User: The target is DNA replication licensing factor MCM7-like, from Metazoa.

Target sequence: MGYLCPLHAVEMALLRLADVVAKEYVNEAMRLMEMSKASLTEDETETRTVNPVDAIYGIIKELAGNASSVKLSDAQQRCLTKGFTPDQFDACLGEYEDLNVWQINSNRTTIIFVQ

Starting nanobody, numbered sequentially along the chain: QVQLVESGGGSVQAGGSLRLSCAASGNIKSIKGYGWFRQAPGKEREGVAALYKYSGTQYYADSVKGRFTVSLDNAKNTVYLQMNSLKPEDTALYYCAANNRSSSSGYLAEEEYDYWGQGTQVTVSA

Backbone model:
């Protein structure tokens, strides 16, 4: 089964060394994975190095910037434009909510980052 | 394991409305999405509506678009199907379904669903 694995999110969380450094470290890791993907895509199979769920997380973080929340519709539109499926987007929302990275409000309009 | 229990079926005249409910229990954190399916006598079971748990994205069969609305109350773990402007063709046994994995074939495909309710009968008279 092509099942999304929460282990990648846990691994990224475990790279946290300090509050400020951990947040920047996660963002830098996602940036490095995107650079590695571009480099390896021309030489190897594309999806092996970057889990779609983790790639979508990076897109949502980039869209949010320093904001504490982001519109769910904006995040989904951005991910669909980049070629991800609604199923992959939903999986990202759920897996990172389970890891307490963000919370989805009850009306499902806003992704709210946990501190 | 996940248990699904439908309710709200019944008889109604054409043009009427019904609201089906499906209460989920058990290992509900594993659920990724919900679907409503129906099977009319002598016909194959078909997908009617589906909803992703976290994004709330909804999908509908063409035959019910604009008349049916799927929704989810996360606090009660209950998914609903609001059926308006009912037609005799909507007469069927309606099933609630849930999946615990990413969809690869489509959101209204019954093979993507792991858990099924017993069904609730909806009868629409002319």
């Amino acid at each position: 089964m092509g099942y999304l694995c929460p282990l990648h999110a846990v691994e990224m969380a475990l790279l946290r060394l300090a509050d400020v450094v951990a947040k920047e470290y996660v963002n830098e890791a996602m940036r490095l994975m995107e650079m590695s993907k571009a480099s390896l895509t021309e030489d190897e199979t594309e999806t092996r190095t970057v889990n779609p769920v983790d790639a979508i997380y990076g897109i949502i973080k980039e869209l949010a910037g320093n904001a504490s929340s982001v519109k769910l519709s904006d995040a989904q539109q951005r991910c669909l434009t980049k070629g991800f499926t609604p199923d992959q987007f939903d999986a990202c929302l759920g897996e990172y909510e389970d890891l307490n990275v963000w919370q989805i409000n009850s009306n499902r309009t806003t992704i709210i980052f946990v501190q | 394991q996940v248990q699904l229990v439908e309710s709200g079926g019944g008889s109604v005249q054409a043009g009427g409305s019904l609201r089906l409910s499906c209460a989920a229990s058990g290992n509900i954190k594993s659920i990724k999405g919900y679907g409503w399916f129906r099977q009319a006598p002598g016909k194959e079971r078909e997908g009617v509506a589906a909803l992703y748990k976290y994004s709330g994205t909804q999908y509908y069969a063409d035959s019910v678009k604009g008349r049916f609305t799927v929704s989810l109350d996360n606090a009660k773990n209950t998914v609903y199907l609001q059926m308006n402007s009912l037609k005799p063709e909507d007469t069927a046994l309606y099933y609630c379904a849930a999946n615990n994995r990413s969809s690869s074939s489509g959101y209204l495909a019954e093979e993507e669903y792991d858990y099924w309710g017993q069904g609730t009968q909806v009868t629409v008279s002319a």

Model: Every structure and binding effect discussed here is computed, not measured.

User: The first design changes the binder's Lys29 to Asn and Ser55 to Asn. Lys29 in CDR1 grazes target Asp98, while Ser55 in CDR2 rests against target Phe89 and hydrogen-bonds to Asp90. Is this pair likely to strengthen binding?

Model: No, it probably weakens it. No reliable binding pose emerges, so contacts cannot explain the loss, and neither substitution can be blamed alone.

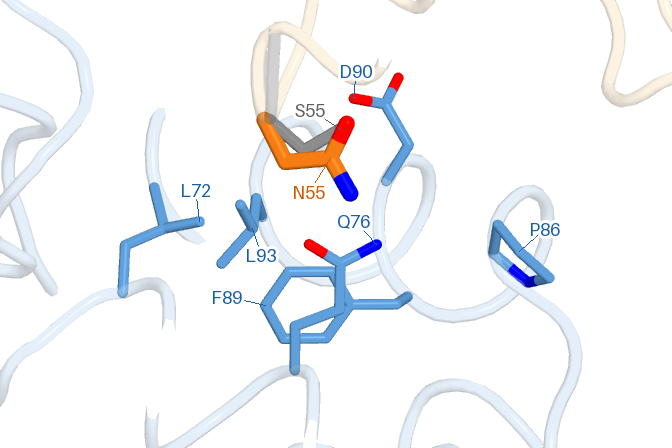
Ser55 to Asn, overlaid on the parent's pose, with the old side chain gray, the new one orange, and target residues including Phe89 and Asp90 blue. Dashes in these pictures mark polar contacts in a single prediction; the description keeps to bonds found in a majority of the models.

User: Binder Tyr52 in CDR2 lies against target Asp87 and Asp90. Would Tyr52 to Leu make the binder better?

Model: Probably, yes, and by a lot. Leu52 contacts target Pro86 and Asp90, and binder Ser55 now also nestles against Asp90. A compact aliphatic side chain may fit beside the proline better than an aromatic ring. This design becomes the parent for further substitutions.

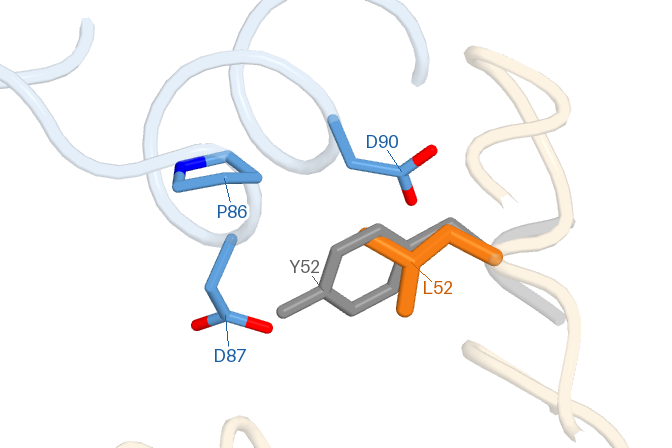
Tyr52 to Leu, beside target Pro86, Asp87 and Asp90.

User: Binder Ser55 touches target Phe89 and hydrogen-bonds to Asp90 through both backbone and side chain. Suppose Ser55 to Arg were present. Would this be a poorer binder?

Model: Yes, a far poorer one in the predictions, with no dependable pose. Although arginine could complement this acidic surface, it is probably too long to replace serine here.

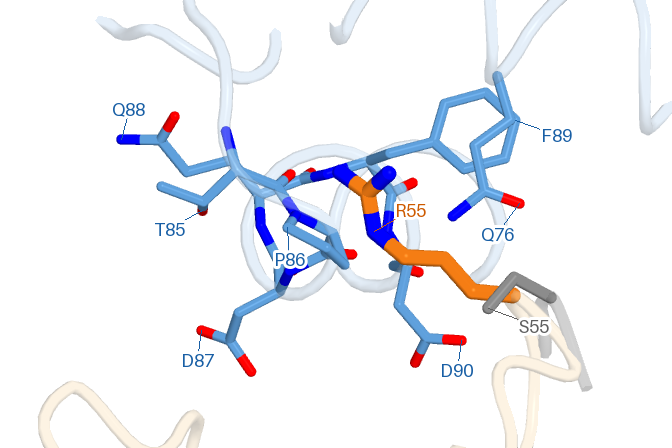
Ser55 to Arg, overlaid on the parent's pose near target Gln76, Phe89 and Asp90.

User: Binder Tyr107 in CDR3 leans on target Asp87 and hydrogen-bonds to it. True or false: the Tyr107 to Ile variant binds less tightly than the parent.

Model: True, it is predicted to bind less tightly. Ile107 makes no lasting target contact, plausibly because it lacks tyrosine's reach and hydroxyl. Binder Ser102 picks up target Ala91, and binder Ser104 forms a backbone hydrogen bond to target Asp87, apparently without compensating.

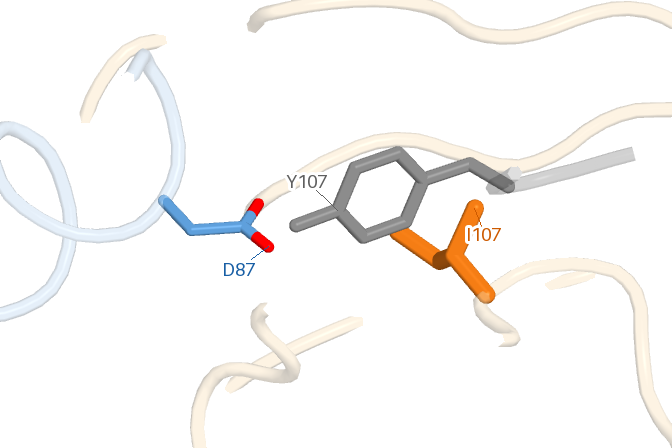
Tyr107 to Ile, beside target Asp87.

User: Binder Gly56 in CDR2 only brushes target Asp90 and Arg108. Tell me what Gly56 to Asp does to affinity.

Model: It lowers the predicted affinity. The Asp56 backbone hydrogen-bonds to target Gln76, and binder Tyr54 gains target Glu97 and Ile104. The backbone bond to target Arg108 shifts from binder Lys53 to Leu52, while binder Ser55 loses its side-chain bond to target Asp90. That loss, or extra negative charge near an acidic surface, may outweigh the gains.

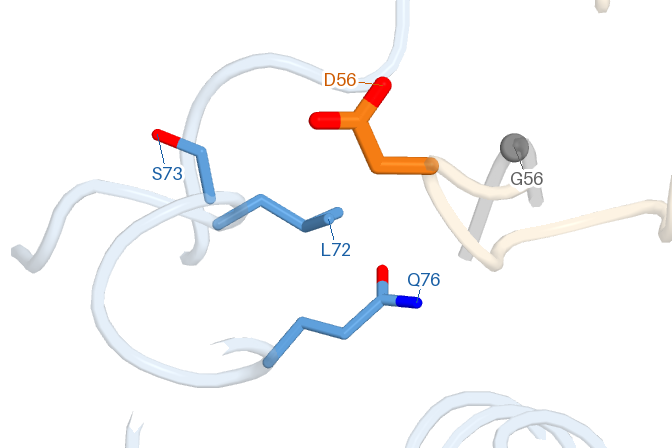
Gly56 to Asp, with the parent overlaid on the new pose, near target Leu72, Ser73 and Gln76.

User: Binder Tyr54 in CDR2 covers target Asp90, Leu93 and Gly94, with a backbone hydrogen bond to Asp90. Is the Tyr54 to Ala variant a stronger binder?

Model: No, it is modelled as much weaker, and its placement is uncertain. A methyl group presumably cannot replace a broad ring lying along the target helix.

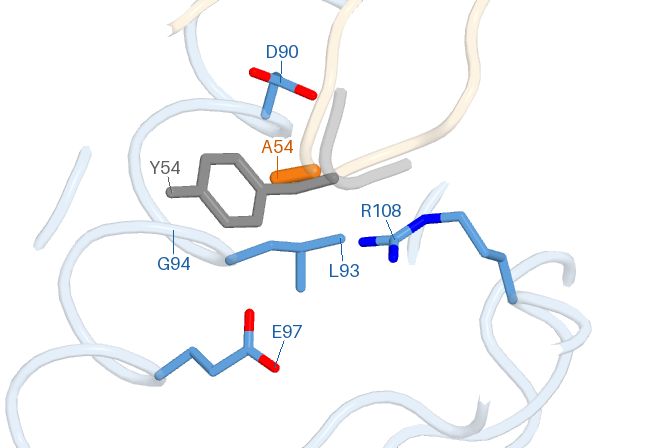
Tyr54 to Ala, near target Asp90, Leu93 and Gly94.

User: Back to binder Ser55, which sits against target Phe89 and Asp90. Is Ser55 to Tyr likely to strengthen binding?

Model: No, it probably weakens it greatly. Tyr55 reaches target Leu72, Ser73, Gln76 and Phe89 and keeps the backbone bond to Asp90, but loses the side-chain bond. Binder Lys32 gains a salt bridge to target Asp98, and binder Tyr54 gains target Glu97 and Ile104. A small, well-placed hydroxyl seems worth more than these additions.

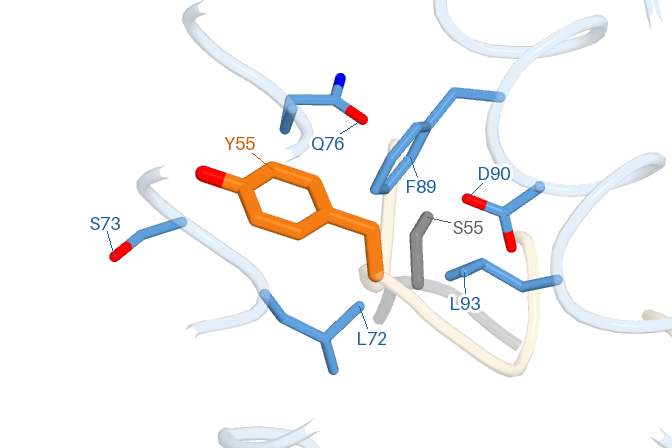
Ser55 to Tyr, near target Leu72, Gln76, Phe89 and Asp90.

User: Binder Leu52 contacts target Pro86 and Asp90, and binder Tyr59, also in CDR2, skims that proline. Would Leu52 to Gly with Tyr59 to Asn make the binder better?

Model: Probably not; it looks far worse, and no convincing complex is predicted. Stripping away nonpolar surface around target Pro86 may be responsible, though the two effects cannot be separated.

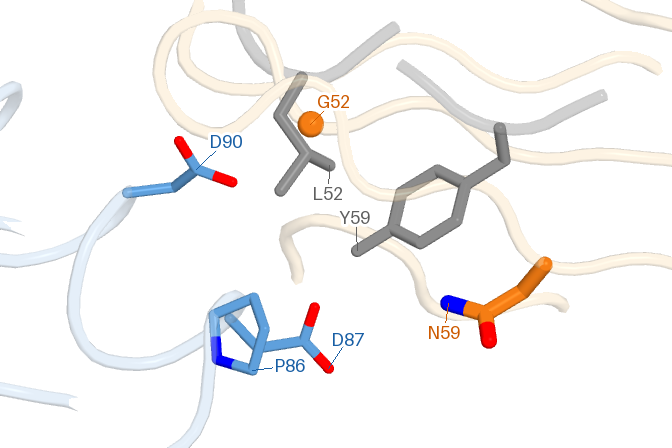
Leu52 to Gly and Tyr59 to Asn, near target Pro86, Asp87 and Asp90.

User: Binder Thr57 in CDR2 hydrogen-bonds to target Gln76. Suppose Thr57 to Tyr were present. Would this be a poorer binder?

Model: No, it is predicted to be a better one. Tyr57 trades that hydrogen bond for packing against target Pro86. Aromatic rings often pair well with proline, which may explain the gain. The new parent carries Leu52 and Tyr57.

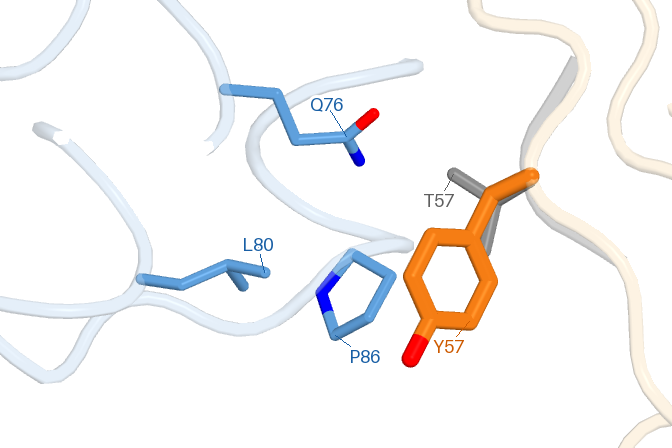
Thr57 to Tyr, with the earlier binder overlaid on the new pose, near target Gln76, Leu80 and Pro86.

User: Binder Tyr54 still spans target Asp90, Leu93 and Gly94. True or false: the Tyr54 to Ser variant binds less tightly than this parent.

Model: True, its computed binding is weaker. Ser54 keeps the backbone bond to target Asp90 and touches Leu93, but no longer packs against Asp90 or Gly94. The ring's coverage seems to matter, since glycine leaves the helix surface exposed.

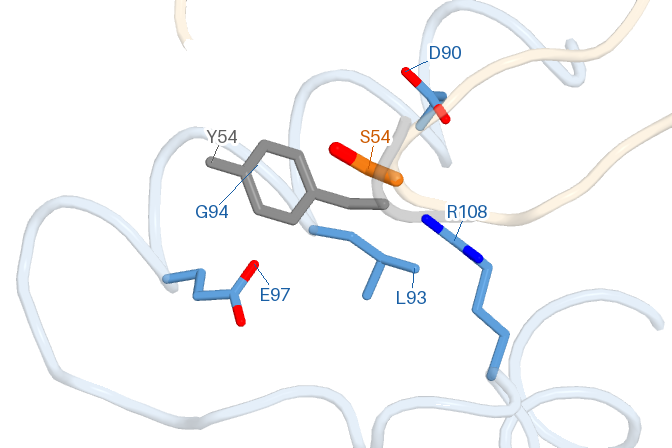
Tyr54 to Ser, near target Asp90, Leu93 and Gly94.

User: Binder Ala109 in CDR3 has no consistent contact with the target. Tell me what Ala109 to Ser does to affinity.

Model: It leaves predicted affinity about the same. Ser109 does not engage the target either, so its hydroxyl probably has little to offer. The parent keeps alanine.

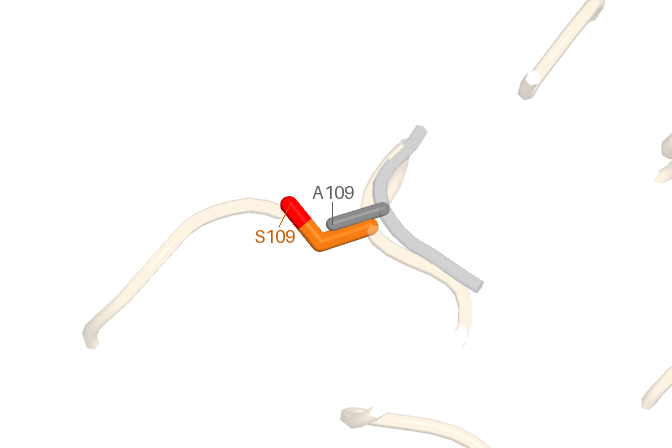
Ala109 to Ser, with no target residue close enough to draw.

User: Binder Tyr54 lies on target Asp90, Leu93 and Gly94, while binder Ser103 in CDR3 grazes target Asp87. Is the variant with Tyr54 to Arg and Ser103 to Thr a stronger binder?

Model: No, it is expected to be far weaker, with no trustworthy pose. Losing the ring would fit the other results at position 54, but Thr103 may contribute.

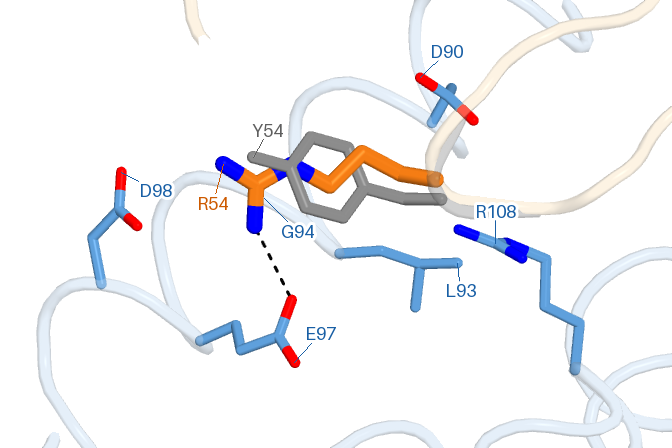
Tyr54 to Arg, near target Asp90, Leu93, Gly94 and Glu97.

User: Binder Tyr57 rests on target Pro86. Is Tyr57 to His likely to strengthen binding?

Model: No, it probably weakens it. His57 still meets the proline, but its smaller ring may seat the binder differently. Binder Lys32, Leu52 and Lys53 gain contacts with target Asp98, Asp87 and Asp90, respectively. However, binder Ser55 loses its packing against target Asp90, and binder Tyr107 its hydrogen bond to target Asp87.

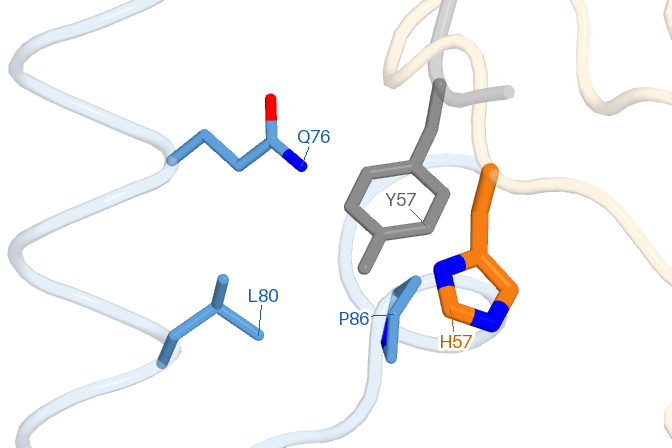
Tyr57 to His, near target Gln76, Leu80 and Pro86.

User: Binder Tyr54 covers target Asp90, Leu93 and Gly94, whereas binder Ser104 in CDR3 has no stable target partner. Would Tyr54 to Thr with Ser104 to Glu make the binder better?

Model: Probably not; it looks worse. Like serine, Thr54 retains only the backbone bond to target Asp90 and the contact with Leu93. Binder Glu104 finds no partner. The missing ring is a plausible cause, though the added negative charge could also hurt.

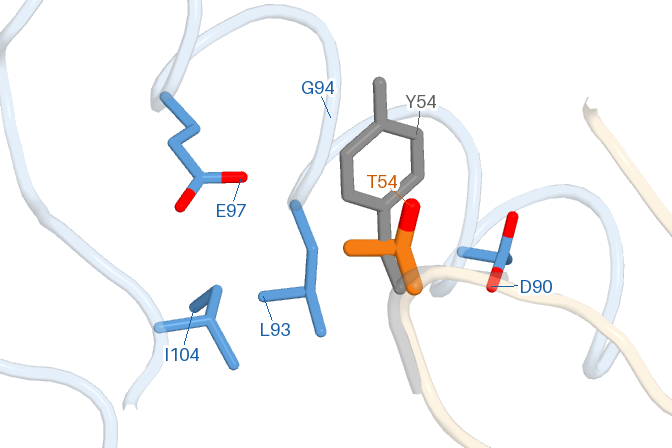
Tyr54 to Thr, near target Asp90, Leu93 and Gly94.

User: Suppose Tyr57 to Ser replaced the binder ring that meets target Pro86. Would this be a poorer binder?

Model: Yes, a poorer one, as modelled. Ser57 hydrogen-bonds to target Gln76, as threonine does, and gives up Pro86. This again suggests that tyrosine's packing is worth more than that bond.

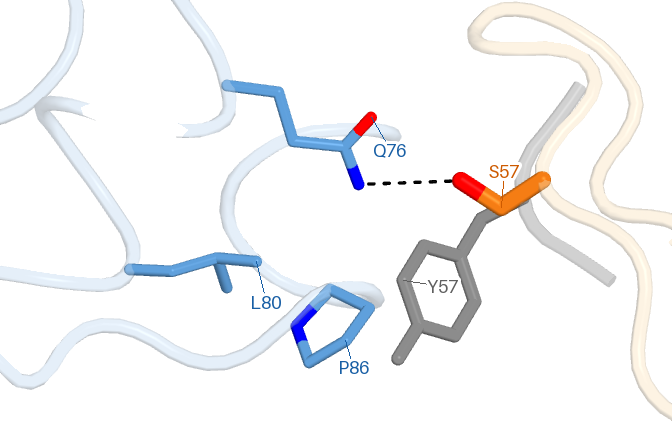
Tyr57 to Ser, near target Gln76, Leu80 and Pro86.

User: Binder Leu52 fits against target Pro86 and Asp90. True or false: the Leu52 to Phe variant binds less tightly than the parent.

Model: True, predicted binding is weaker. Phe52 keeps both contacts and adds target Asp87, which the original tyrosine also touches. Both aromatics trail leucine, suggesting that a ring is too bulky beside these aspartates.

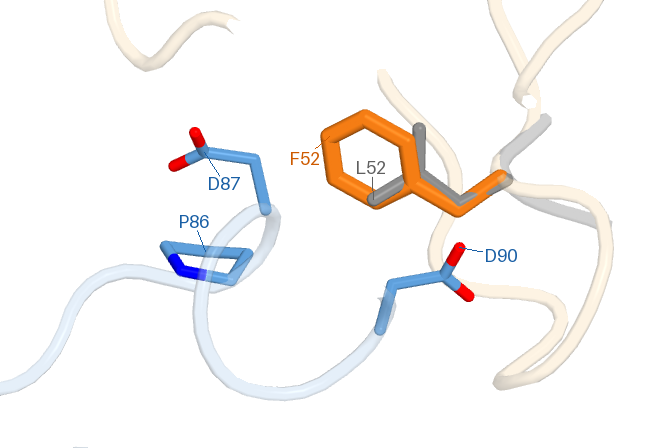
Leu52 to Phe, beside target Pro86, Asp87 and Asp90.

User: In the binder's CDR3, Ser102 lightly touches target Asp87, and Glu111 has no persistent target contact. Tell me what Ser102 to Tyr with Glu111 to Gly does to affinity.

Model: The pair raises predicted affinity, and both are kept. Tyr102 lies against target Asp87, Asp90 and Ala91, hydrogen-bonding to Asp90 and the Ala91 backbone. Binder Gly111 stays out of the interface. The contacts point to the tyrosine, but removing a negative charge could also help, and neither substitution is tested alone.

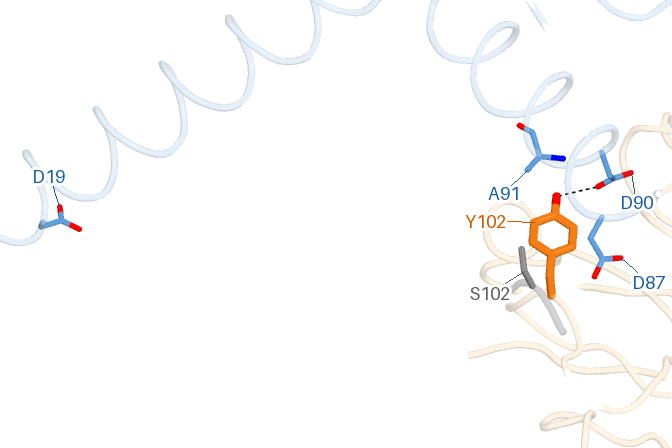
Ser102 to Tyr, near target Asp87, Asp90 and Ala91.

User: Which design is best overall?

Model: The one combining Tyr52 to Leu, Thr57 to Tyr, Ser102 to Tyr and Glu111 to Gly. It is predicted to bind far better than the starting nanobody, with a confidently modelled interface.

Its sequence is: QVQLVESGGGSVQAGGSLRLSCAASGNIKSIKGYGWFRQAPGKEREGVAALLKYSGYQYYADSVKGRFTVSLDNAKNTVYLQMNSLKPEDTALYYCAANNRYSSSGYLAEGEYDYWGQGTQVTVSA

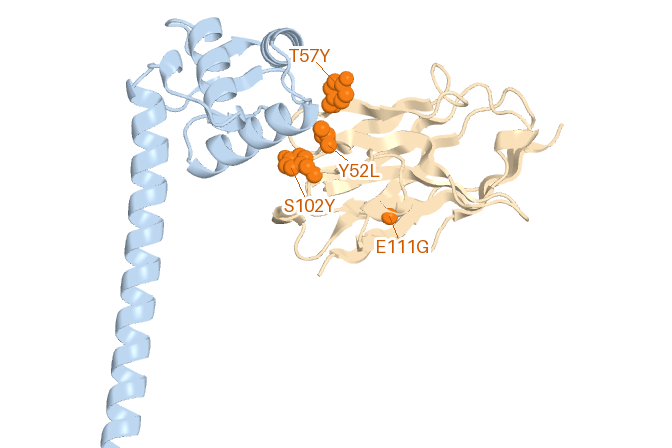
The whole final complex, with the target pale blue, the binder pale orange, and side chains that differ from the start as orange spheres.

User: What does this target want from a binder?

Model: The predictions favor uncharged side chains that pack and hydrogen-bond along the target's acidic helix from Pro86 to Gly94, centered on Asp90. In the binder's CDR2, that means compact leucine at 52, a tyrosine ring at 54 over target Asp90 and Gly94, small serine at 55 bonded to Asp90, and tyrosine at 57 against target Gln76 and Pro86. The backbones of binder Lys53 and Tyr54 also hold target Arg108. In CDR3, they favor tyrosine at 107 for target Asp87 and, in combination with Gly111, tyrosine at 102 for target Asp90 and Ala91.

They disfavor aromatics at binder position 52, smaller residues at 54 or 57, bulk at 55, aspartate at 56 and isoleucine at 107. Extra contacts elsewhere do not appear to repay losing the hydrogen bonds to target Asp87 and Asp90.